# Mutations at the interface between a minibinder and a bacterial thioesterase

Target, a bacterial thioesterase: MARVTLDLPDKFTFITRMAVRVSDINYGNHLGNDRMVSLLHEARLRYLRKYDFGEFNVGGVGIMVTDIAVSFLQQSFVGDDLTFQVGITDFNKYGCDFIYMVTNESQDRVIATAKTGIVFYDYDERKITPVPPVFYERCAPDQVLAMEE

Starting minibinder, 68 residues: RRVVIRTVRLEFRGPNGVVAEVQFSYDVDDPDTGVGSELVIRFNPELADEWPDDLEELAAEVEDHYDD

In silico complex, binder last:
Amino acid sequence: MARVTLDLPDKFTFITRMAVRVSDINYGNHLGNDRMVSLLHEARLRYLRKYDFGEFNVGGVGIMVTDIAVSFLQQSFVGDDLTFQVGITDFNKYGCDFIYMVTNESQDRVIATAKTGIVFYDYDERKITPVPPVFYERCAPDQVLAMEE
Amino acid sequence: RRVVIRTVRLEFRGPNGVVAEVQFSYDVDDPDTGVGSELVIRFNPELADEWPDDLEELAAEVEDHYDD
């Protein structure tokens, strides 16, 4: 099920950096809603790759996004270096939330916070599945005990 | 002085109904910065087979309505 409440984990477990490029900027005054979503997606893919997963293969099943929430706190411009801190939280039987904090490094300011709710999906059987144990074991070992009820 | 928040809401429909809702909220008194804006996208769990793959496109569609 989708989660709409943002919880910031006590610590983020993954950090990656991306620069704002000319190709990330649209032509109008309000650039980056779609681009921020794209950058968050890239950050999530990098998180998964760190643990030898892919978006379509986490223990034999895939990940589907159920919801996104982004709060935009500051503007960013071409040449800015952004740091994406990524964590996971709020597990239930079928999924969890990715939580993001996006910081402009040169200004030491948070420019956005975000959440993407996910569920795990078996593309062969076309159904939502429980969180794979390997995902708990690699990405959130402390949280495995909570899911055993 | 009051803060005026405008909300744009879009529904994306497939053959079996609404598959996604997109909402964008912003402060009309500070539109050039986007500061304080919030984007929310939610998919209909009953139509998971029909969810769009391109979240960037959904976010872009709401921006077209932002220029009111």
């Amino acid at each position: 099920m989708a989660r709409v409440t943002l919880d910031l984990p006590d610590k983020f477990t993954f950090i990656t950096r991306m620069a704002v490029r000319v190709s990330d900027i649209n032509y109008g005054n309000h650039l980056g809603n779609d681009r921020m979503v794209s950058l968050l997606h890239e950050a999530r893919l990098r998180y998964l790759r760190k643990y030898d997963f892919g978006e379509f293969n986490v223990g034999g099943v895939g990940i589907m996004v159920t919801d996104i929430a982004v709060s935009f706190l500051q503007q960013s411009f071409v040449g800015d270096d952004l740091t994406f801190q990524v964590g996971i939280t709020d597990f239930n039987k079928y999924g969890c939330d990715f939580i993001y904090m996006v910081t402009n490094e040169s200004q030491d300011r948070v420019i956005a916070t975000a959440k993407t709710g996910i569920v795990f999906y078996d593309y062969d059987e076309r159904k939502i599945t429980p969180v794979p144990p390997v995902f708990y074991e690699r990405c959130a070992p402390d949280q495995v005990l909570a899911m055993e009820e | 002085r009051r803060v005026v928040i405008r909300t744009v809401r879009l529904e994306f429909r497939g053959p079996n109904g609404v598959v996604a809702e997109v909402q964008f909220s912003y402060d009309v008194d500070d539109p050039d910065t986007g500061v304080g804006s919030e984007l929310v996208i939610r998919f209909n769990p009953e139509l998971a087979d029909e969810w769009p793959d391109d979240l960037e496109e959904l976010a872009a569609e709401v921006e077209d309505h932002y220029d009111d």

The site combined an exposed target strand with a neighboring helix. The binder's third strand ran alongside the target strand, with Gly36, Ser37, Leu39, Ile41 and Phe43 forming backbone hydrogen bonds to target Phe72, Val70, Ile68 and Thr66. The binder's helix faced target Asn33, Asp34, Arg35 and Ser38, and its loops reached both ends of the site.

All structures and binding effects described here were computed, and however plausible, they have not been measured. Each variant was made from, and compared with, the best design up to that point, called the parent sequence. Residues belong to the binder unless identified as the target's.

## The helix and the flanking loops

E56A left predicted binding about the same. Glu56 had formed a salt bridge with target Arg35 and a hydrogen bond with target Ser38, but also lay near the negative charge of target Asp34. Alanine kept only a contact with that aspartate, so the lost attraction and relieved repulsion may have offset each other.

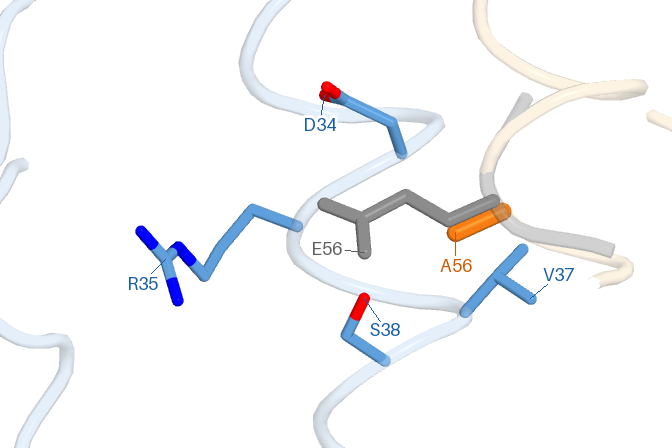
E56A beside target Asp34, Arg35, Val37 and Ser38, with the old side chain in gray, the new one in orange and target residues in blue. Only one of the repeated predictions is pictured each time, with dashes for its possible hydrogen bonds; the text follows the consensus of the predictions, so the two can differ.

S37A+W51I also had little effect on modelled binding. Ala37 preserved the backbone bond to target Phe72. In the loop before the helix, the smaller Ile51 still met target Met64 but no longer reached target Thr66, while Phe43 gained a contact with target Ile68. Neither mutation was kept.

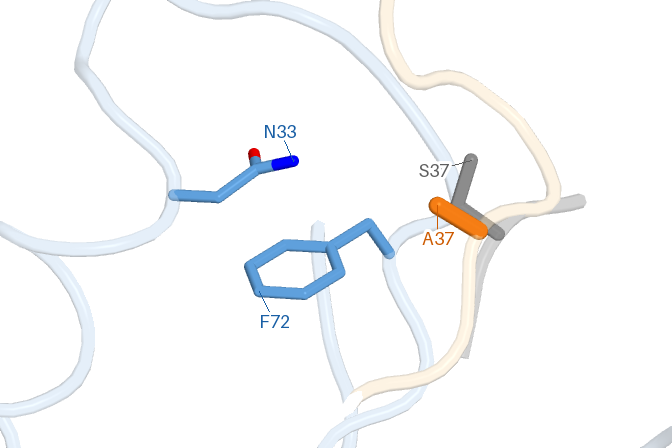
S37A, from S37A+W51I, with target Asn33 and Phe72.

Alone, S37A was predicted to be neutral. This strand position bonded to target Phe72 through its backbone, which presumably made the serine hydroxyl dispensable.

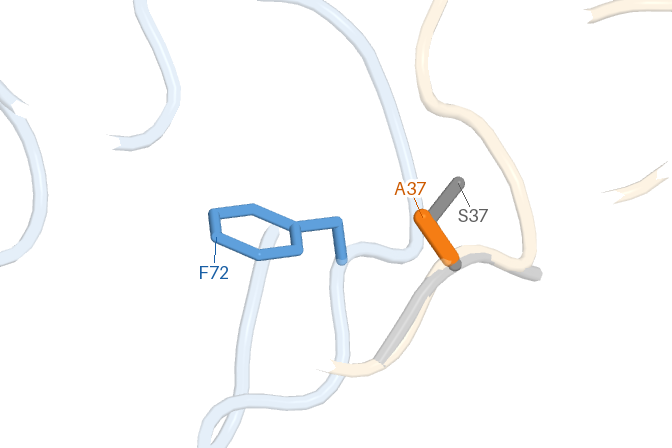
S37A next to target Phe72.

The loop mutations D32V+A48L made no appreciable difference to computed binding. Val32 formed a backbone hydrogen bond to target His30, and Leu48 reached a hydrophobic patch of target Met64, Tyr121 and Ile128. Asp49, however, lost its hydrogen bond to target Tyr121, and the parent sequence stayed unchanged.

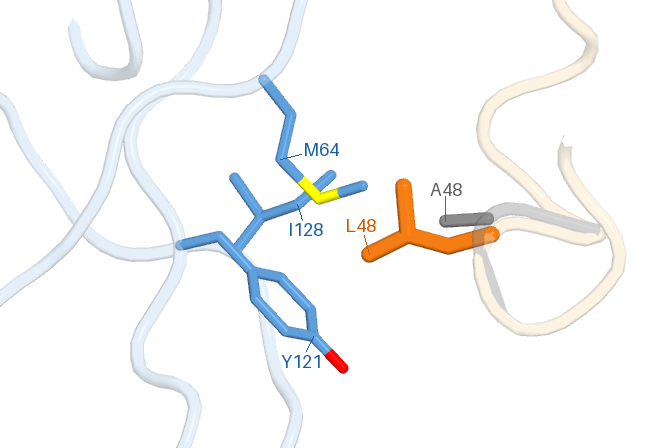
A48L, from D32V+A48L, with target Met64, Tyr121 and Ile128.

R9T+E63I was predicted to strengthen binding and became the parent sequence. Position 9, in the first strand, had no lasting contact with the target in either form. In the helix, Glu63 had hydrogen-bonded to the backbone of target Asn33 while holding its carboxylate near target Asp34, whereas isoleucine rested against both residues without a charge. Relief of that repulsion was a likely explanation, although the two mutations were never tested separately.

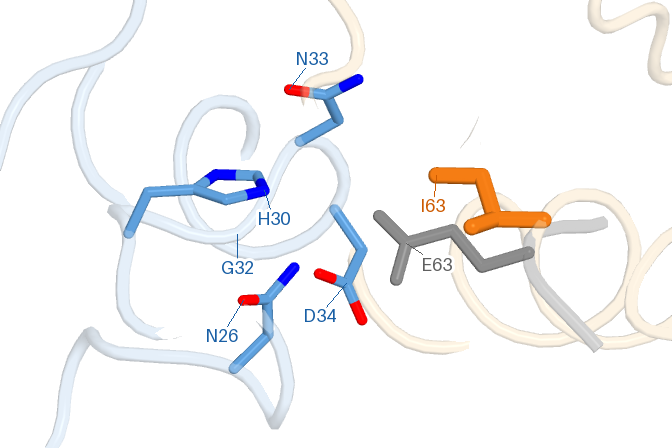
E63I, from R9T+E63I, with target His30, Asn33 and Asp34 among its neighbors.

## The binder's sheet and the strand pairing

E38D+V40K greatly weakened predicted binding. Both positions lay in the pairing strand. Asp38 gained a salt bridge to target Arg3 and a hydrogen bond to target Ser71, while Lys40, like the valine, only grazed the target. Phe24 and Leu39 both lost contact with target Phe72. Aspartate and lysine generally favor strands less than the residues they replaced, so a less stable strand may have outweighed the new polar bonds.

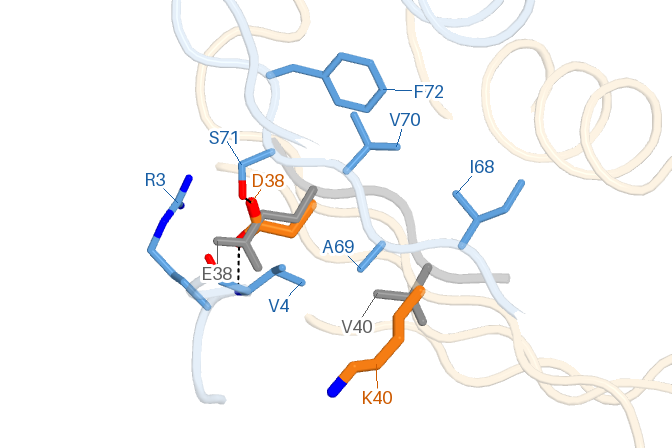
E38D+V40K with target Arg3, Val4 and the stretch from Ile68 to Phe72.

With F24I, modelled binding was much weaker. Phe24 had extended from the second strand to target Phe72, whereas isoleucine made no consistent target contact. Leu39 also parted from that target ring, and Ser37 lost a hydrogen bond to target Asn33. The shorter, branched side chain may have supported this end of the interface less well than an aromatic ring.

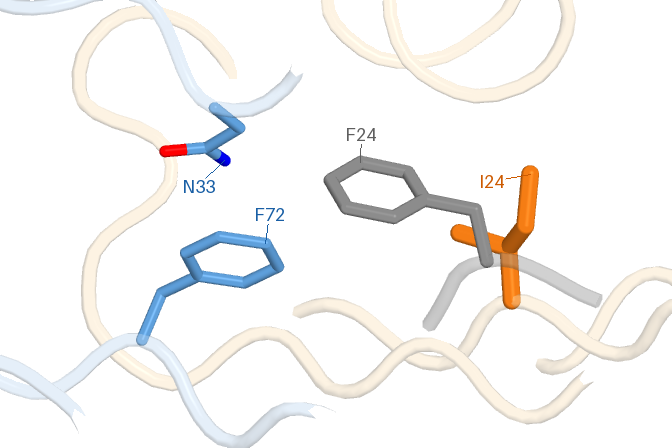
F24I near target Asn33 and Phe72.

I41W was predicted to weaken binding severely. Ile41 had sat within the pairing strand, meeting target Ile68 with both backbone and side chain. The variant could not be placed reliably on the target, so its contacts were unknown, but tryptophan was plausibly too large for the space.

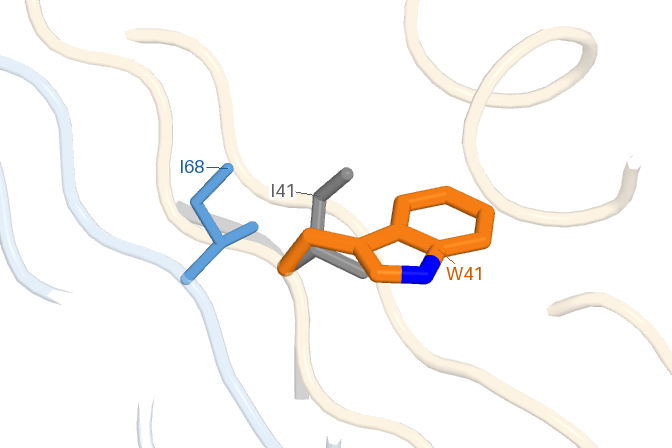
I41W with target Ile68.

A large loss of computed binding followed S37F+E56Y. Phe37 lay against target Phe72 and gave up the hydrogen bond to target Asn33, while Phe24 and Leu39 lost their hold on the target ring. Tyr56 exchanged the glutamate's partners for target Val37, His41 and Arg44. Two bulky rings may have shifted the binder, but their separate effects were unresolved.

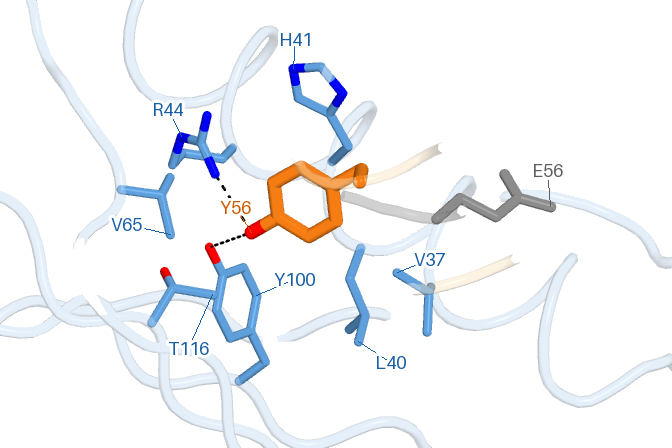
E56Y, from S37F+E56Y, near target Val37, His41 and Arg44, with the old binder superimposed on the new pose.

S25R weakened predicted binding, although neither residue at this second-strand position engaged the target steadily. Phe24 and Leu39 again separated from target Phe72, and Ser37 lost its bond to target Asn33. The effect appeared indirect, as no contact at position 25 explained it.

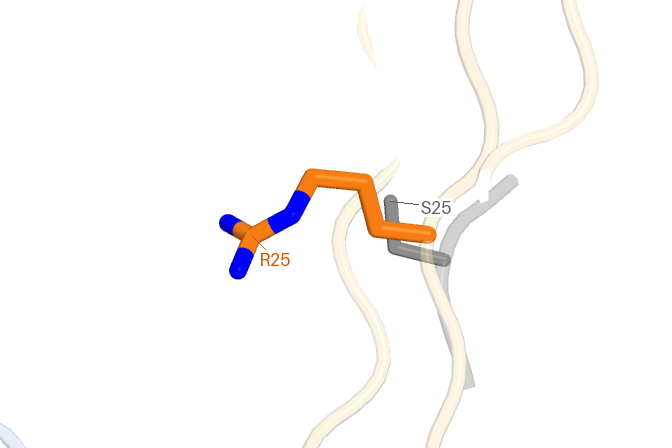
S25R, with no target residue close enough to be shown.

Modelled binding was essentially unchanged by I41L, which was not retained. Leucine kept the backbone bond to target Ile68 but lost the side-chain contact, suggesting that a similarly sized aliphatic residue sufficed. Phe24 and Leu39 lost contact with target Phe72 here too, so that loss alone could not account for the weaker variants.

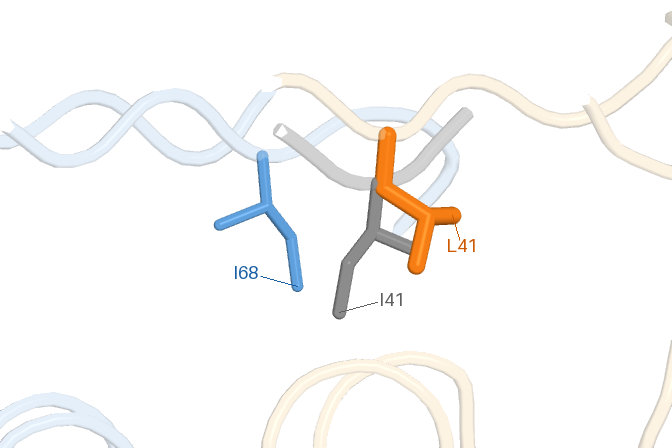
I41L with target Ile68.

F43M strengthened predicted binding and was carried into the parent sequence. At this end of the pairing strand, methionine kept the backbone bond and side-chain contact with target Thr66 but gave up the contact with target Val65. No new contact explained the gain, though a flexible side chain may have fitted more easily than a rigid ring.

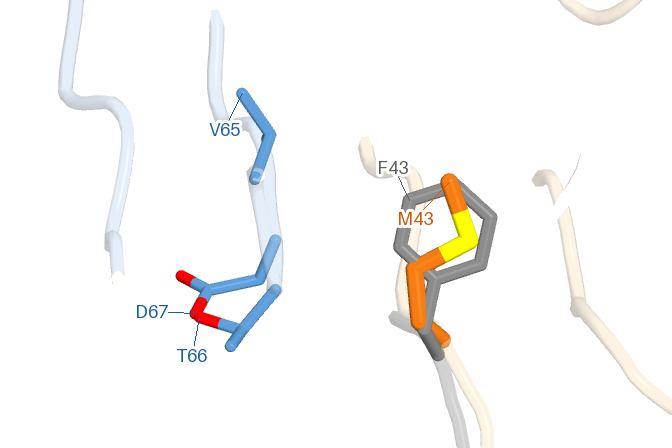
F43M beside target Val65, Thr66 and Asp67.

## The strand end and the loop before the helix

A48L alone neither strengthened nor weakened computed binding appreciably. Alanine had only brushed target Met64 and Tyr121, whereas leucine settled against both and against target Ile128. Trp51 meanwhile lost a contact with target Val65, and the added hydrophobic coverage brought no net benefit.

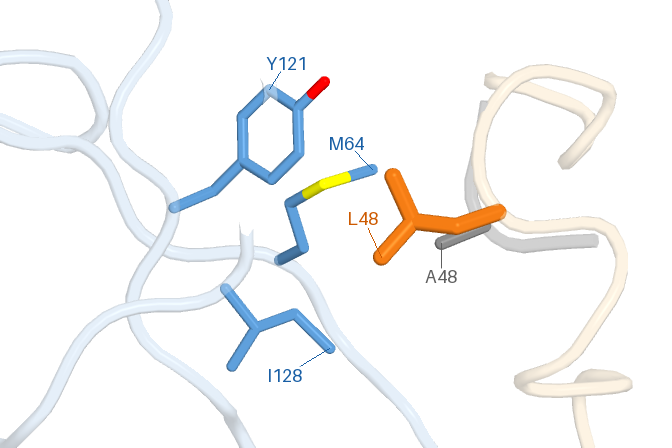
A48L with target Met64, Tyr121 and Ile128.

M43F+P45E was predicted to weaken binding. The restored phenylalanine contacted target Val65, Thr66 and Ile68, and Glu45 in the loop newly reached target Thr66, but Leu55 lost contact with target Ile68. The result agreed with a preference for methionine at position 43, although removing the proline may also have loosened the loop.

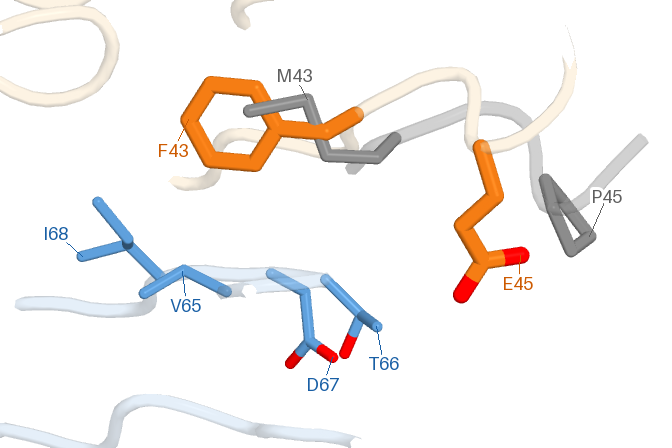
M43F+P45E alongside target Val65, Thr66, Asp67 and Ile68.

M43F+A48L likewise weakened modelled binding. Phe43 again touched more of the target strand and Leu48 met target Met64 and Ile128, while Glu56 shifted toward target Arg44 and Ile68. Because A48L alone had been neutral in this parent sequence, the return to phenylalanine was the probable cause.

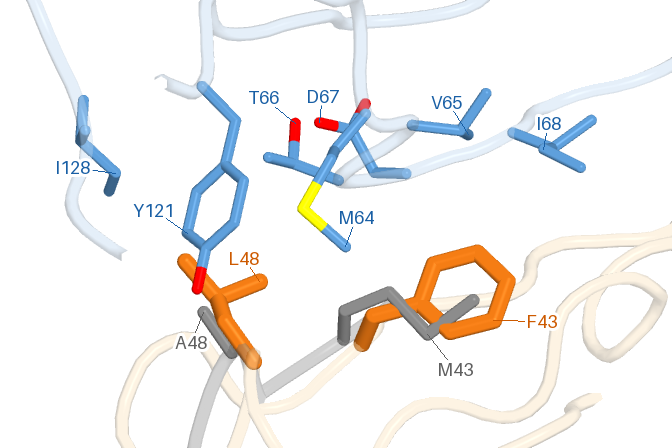
M43F+A48L with target Met64 through Ile68, Tyr121 and Ile128.

## Polar positions on the helix and sheet

Predicted binding weakened with E56S. Serine kept the hydrogen bond to target Ser38 and touched target Val37, but lost the salt bridge to target Arg35. That loss was at most a partial explanation, since alanine had been tolerated in the starting design. Serine's lower helix propensity, or the different parent sequence, may have mattered.

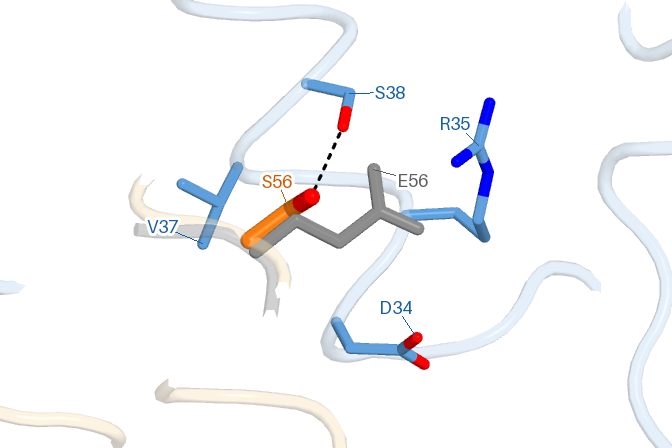
E56S beside target Asp34, Arg35, Val37 and Ser38.

S25R+A48L left computed binding about level and was not kept. Arg25 made only marginal contact with target Ala2, and Leu48 again covered target Met64, Tyr121 and Ile128. The earlier penalty for S25R did not recur, but both the accompanying mutation and the parent sequence differed.

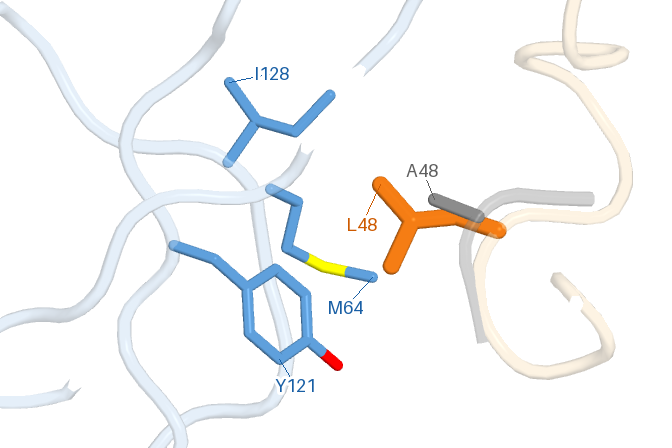
A48L, from S25R+A48L, with target Met64, Tyr121 and Ile128.

S37A, made in the Met43 parent sequence, again produced no clear change in predicted binding. Alanine retained the backbone bond to target Phe72 and added a nonpolar contact with it, apparently too little to matter. Serine remained in place.

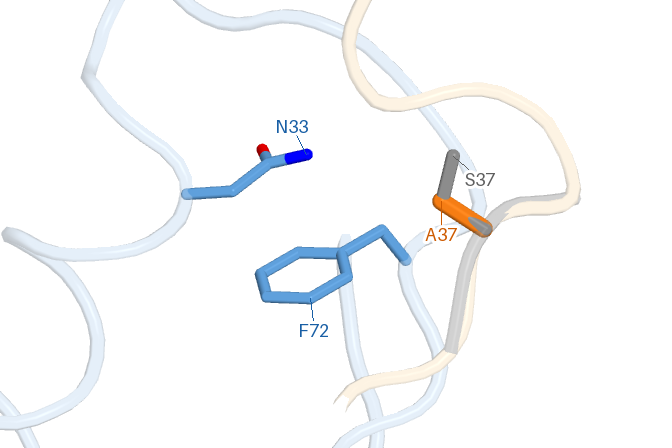
S37A with target Asn33 and Phe72.

## The whole interface

The best design carried R9T+F43M+E63I and was predicted to bind far more strongly than the starting design, with a confidently modelled interface.

Final sequence: RRVVIRTVTLEFRGPNGVVAEVQFSYDVDDPDTGVGSELVIRMNPELADEWPDDLEELAAEVIDHYDD

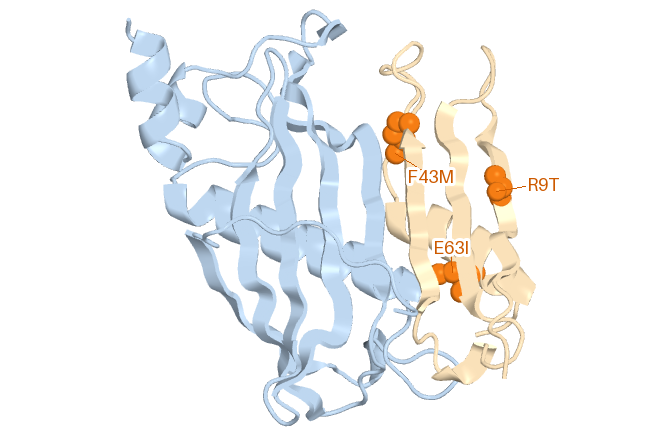
The final complex, with the target in pale blue, the binder in pale orange and the side chains that differ from the start as orange spheres.

The predictions favored a binder strand, spanning positions 36 to 43, that paired through its backbone with target Thr66 to Phe72. Along it, they favored moderate side chains: serine or alanine at 37, isoleucine or leucine at 41, and methionine over phenylalanine at 43. Phenylalanine was preferred to isoleucine at nearby position 24. Leu39, Trp51 and Leu55 supplied further hydrophobic contacts, though none was mutated alone.

Opposite target Asn33 and Asp34, the favored design had uncharged isoleucine at 63, introduced together with Thr9. Position 56 accepted glutamate or, in the starting design, alanine, while serine fared worse. The predictions argued against tryptophan at 41 and against the pairs S37F+E56Y and E38D+V40K. Extra contacts were not sufficient in themselves, since Leu48 and Phe43 each touched more of the target than the residues finally kept without strengthening predicted binding.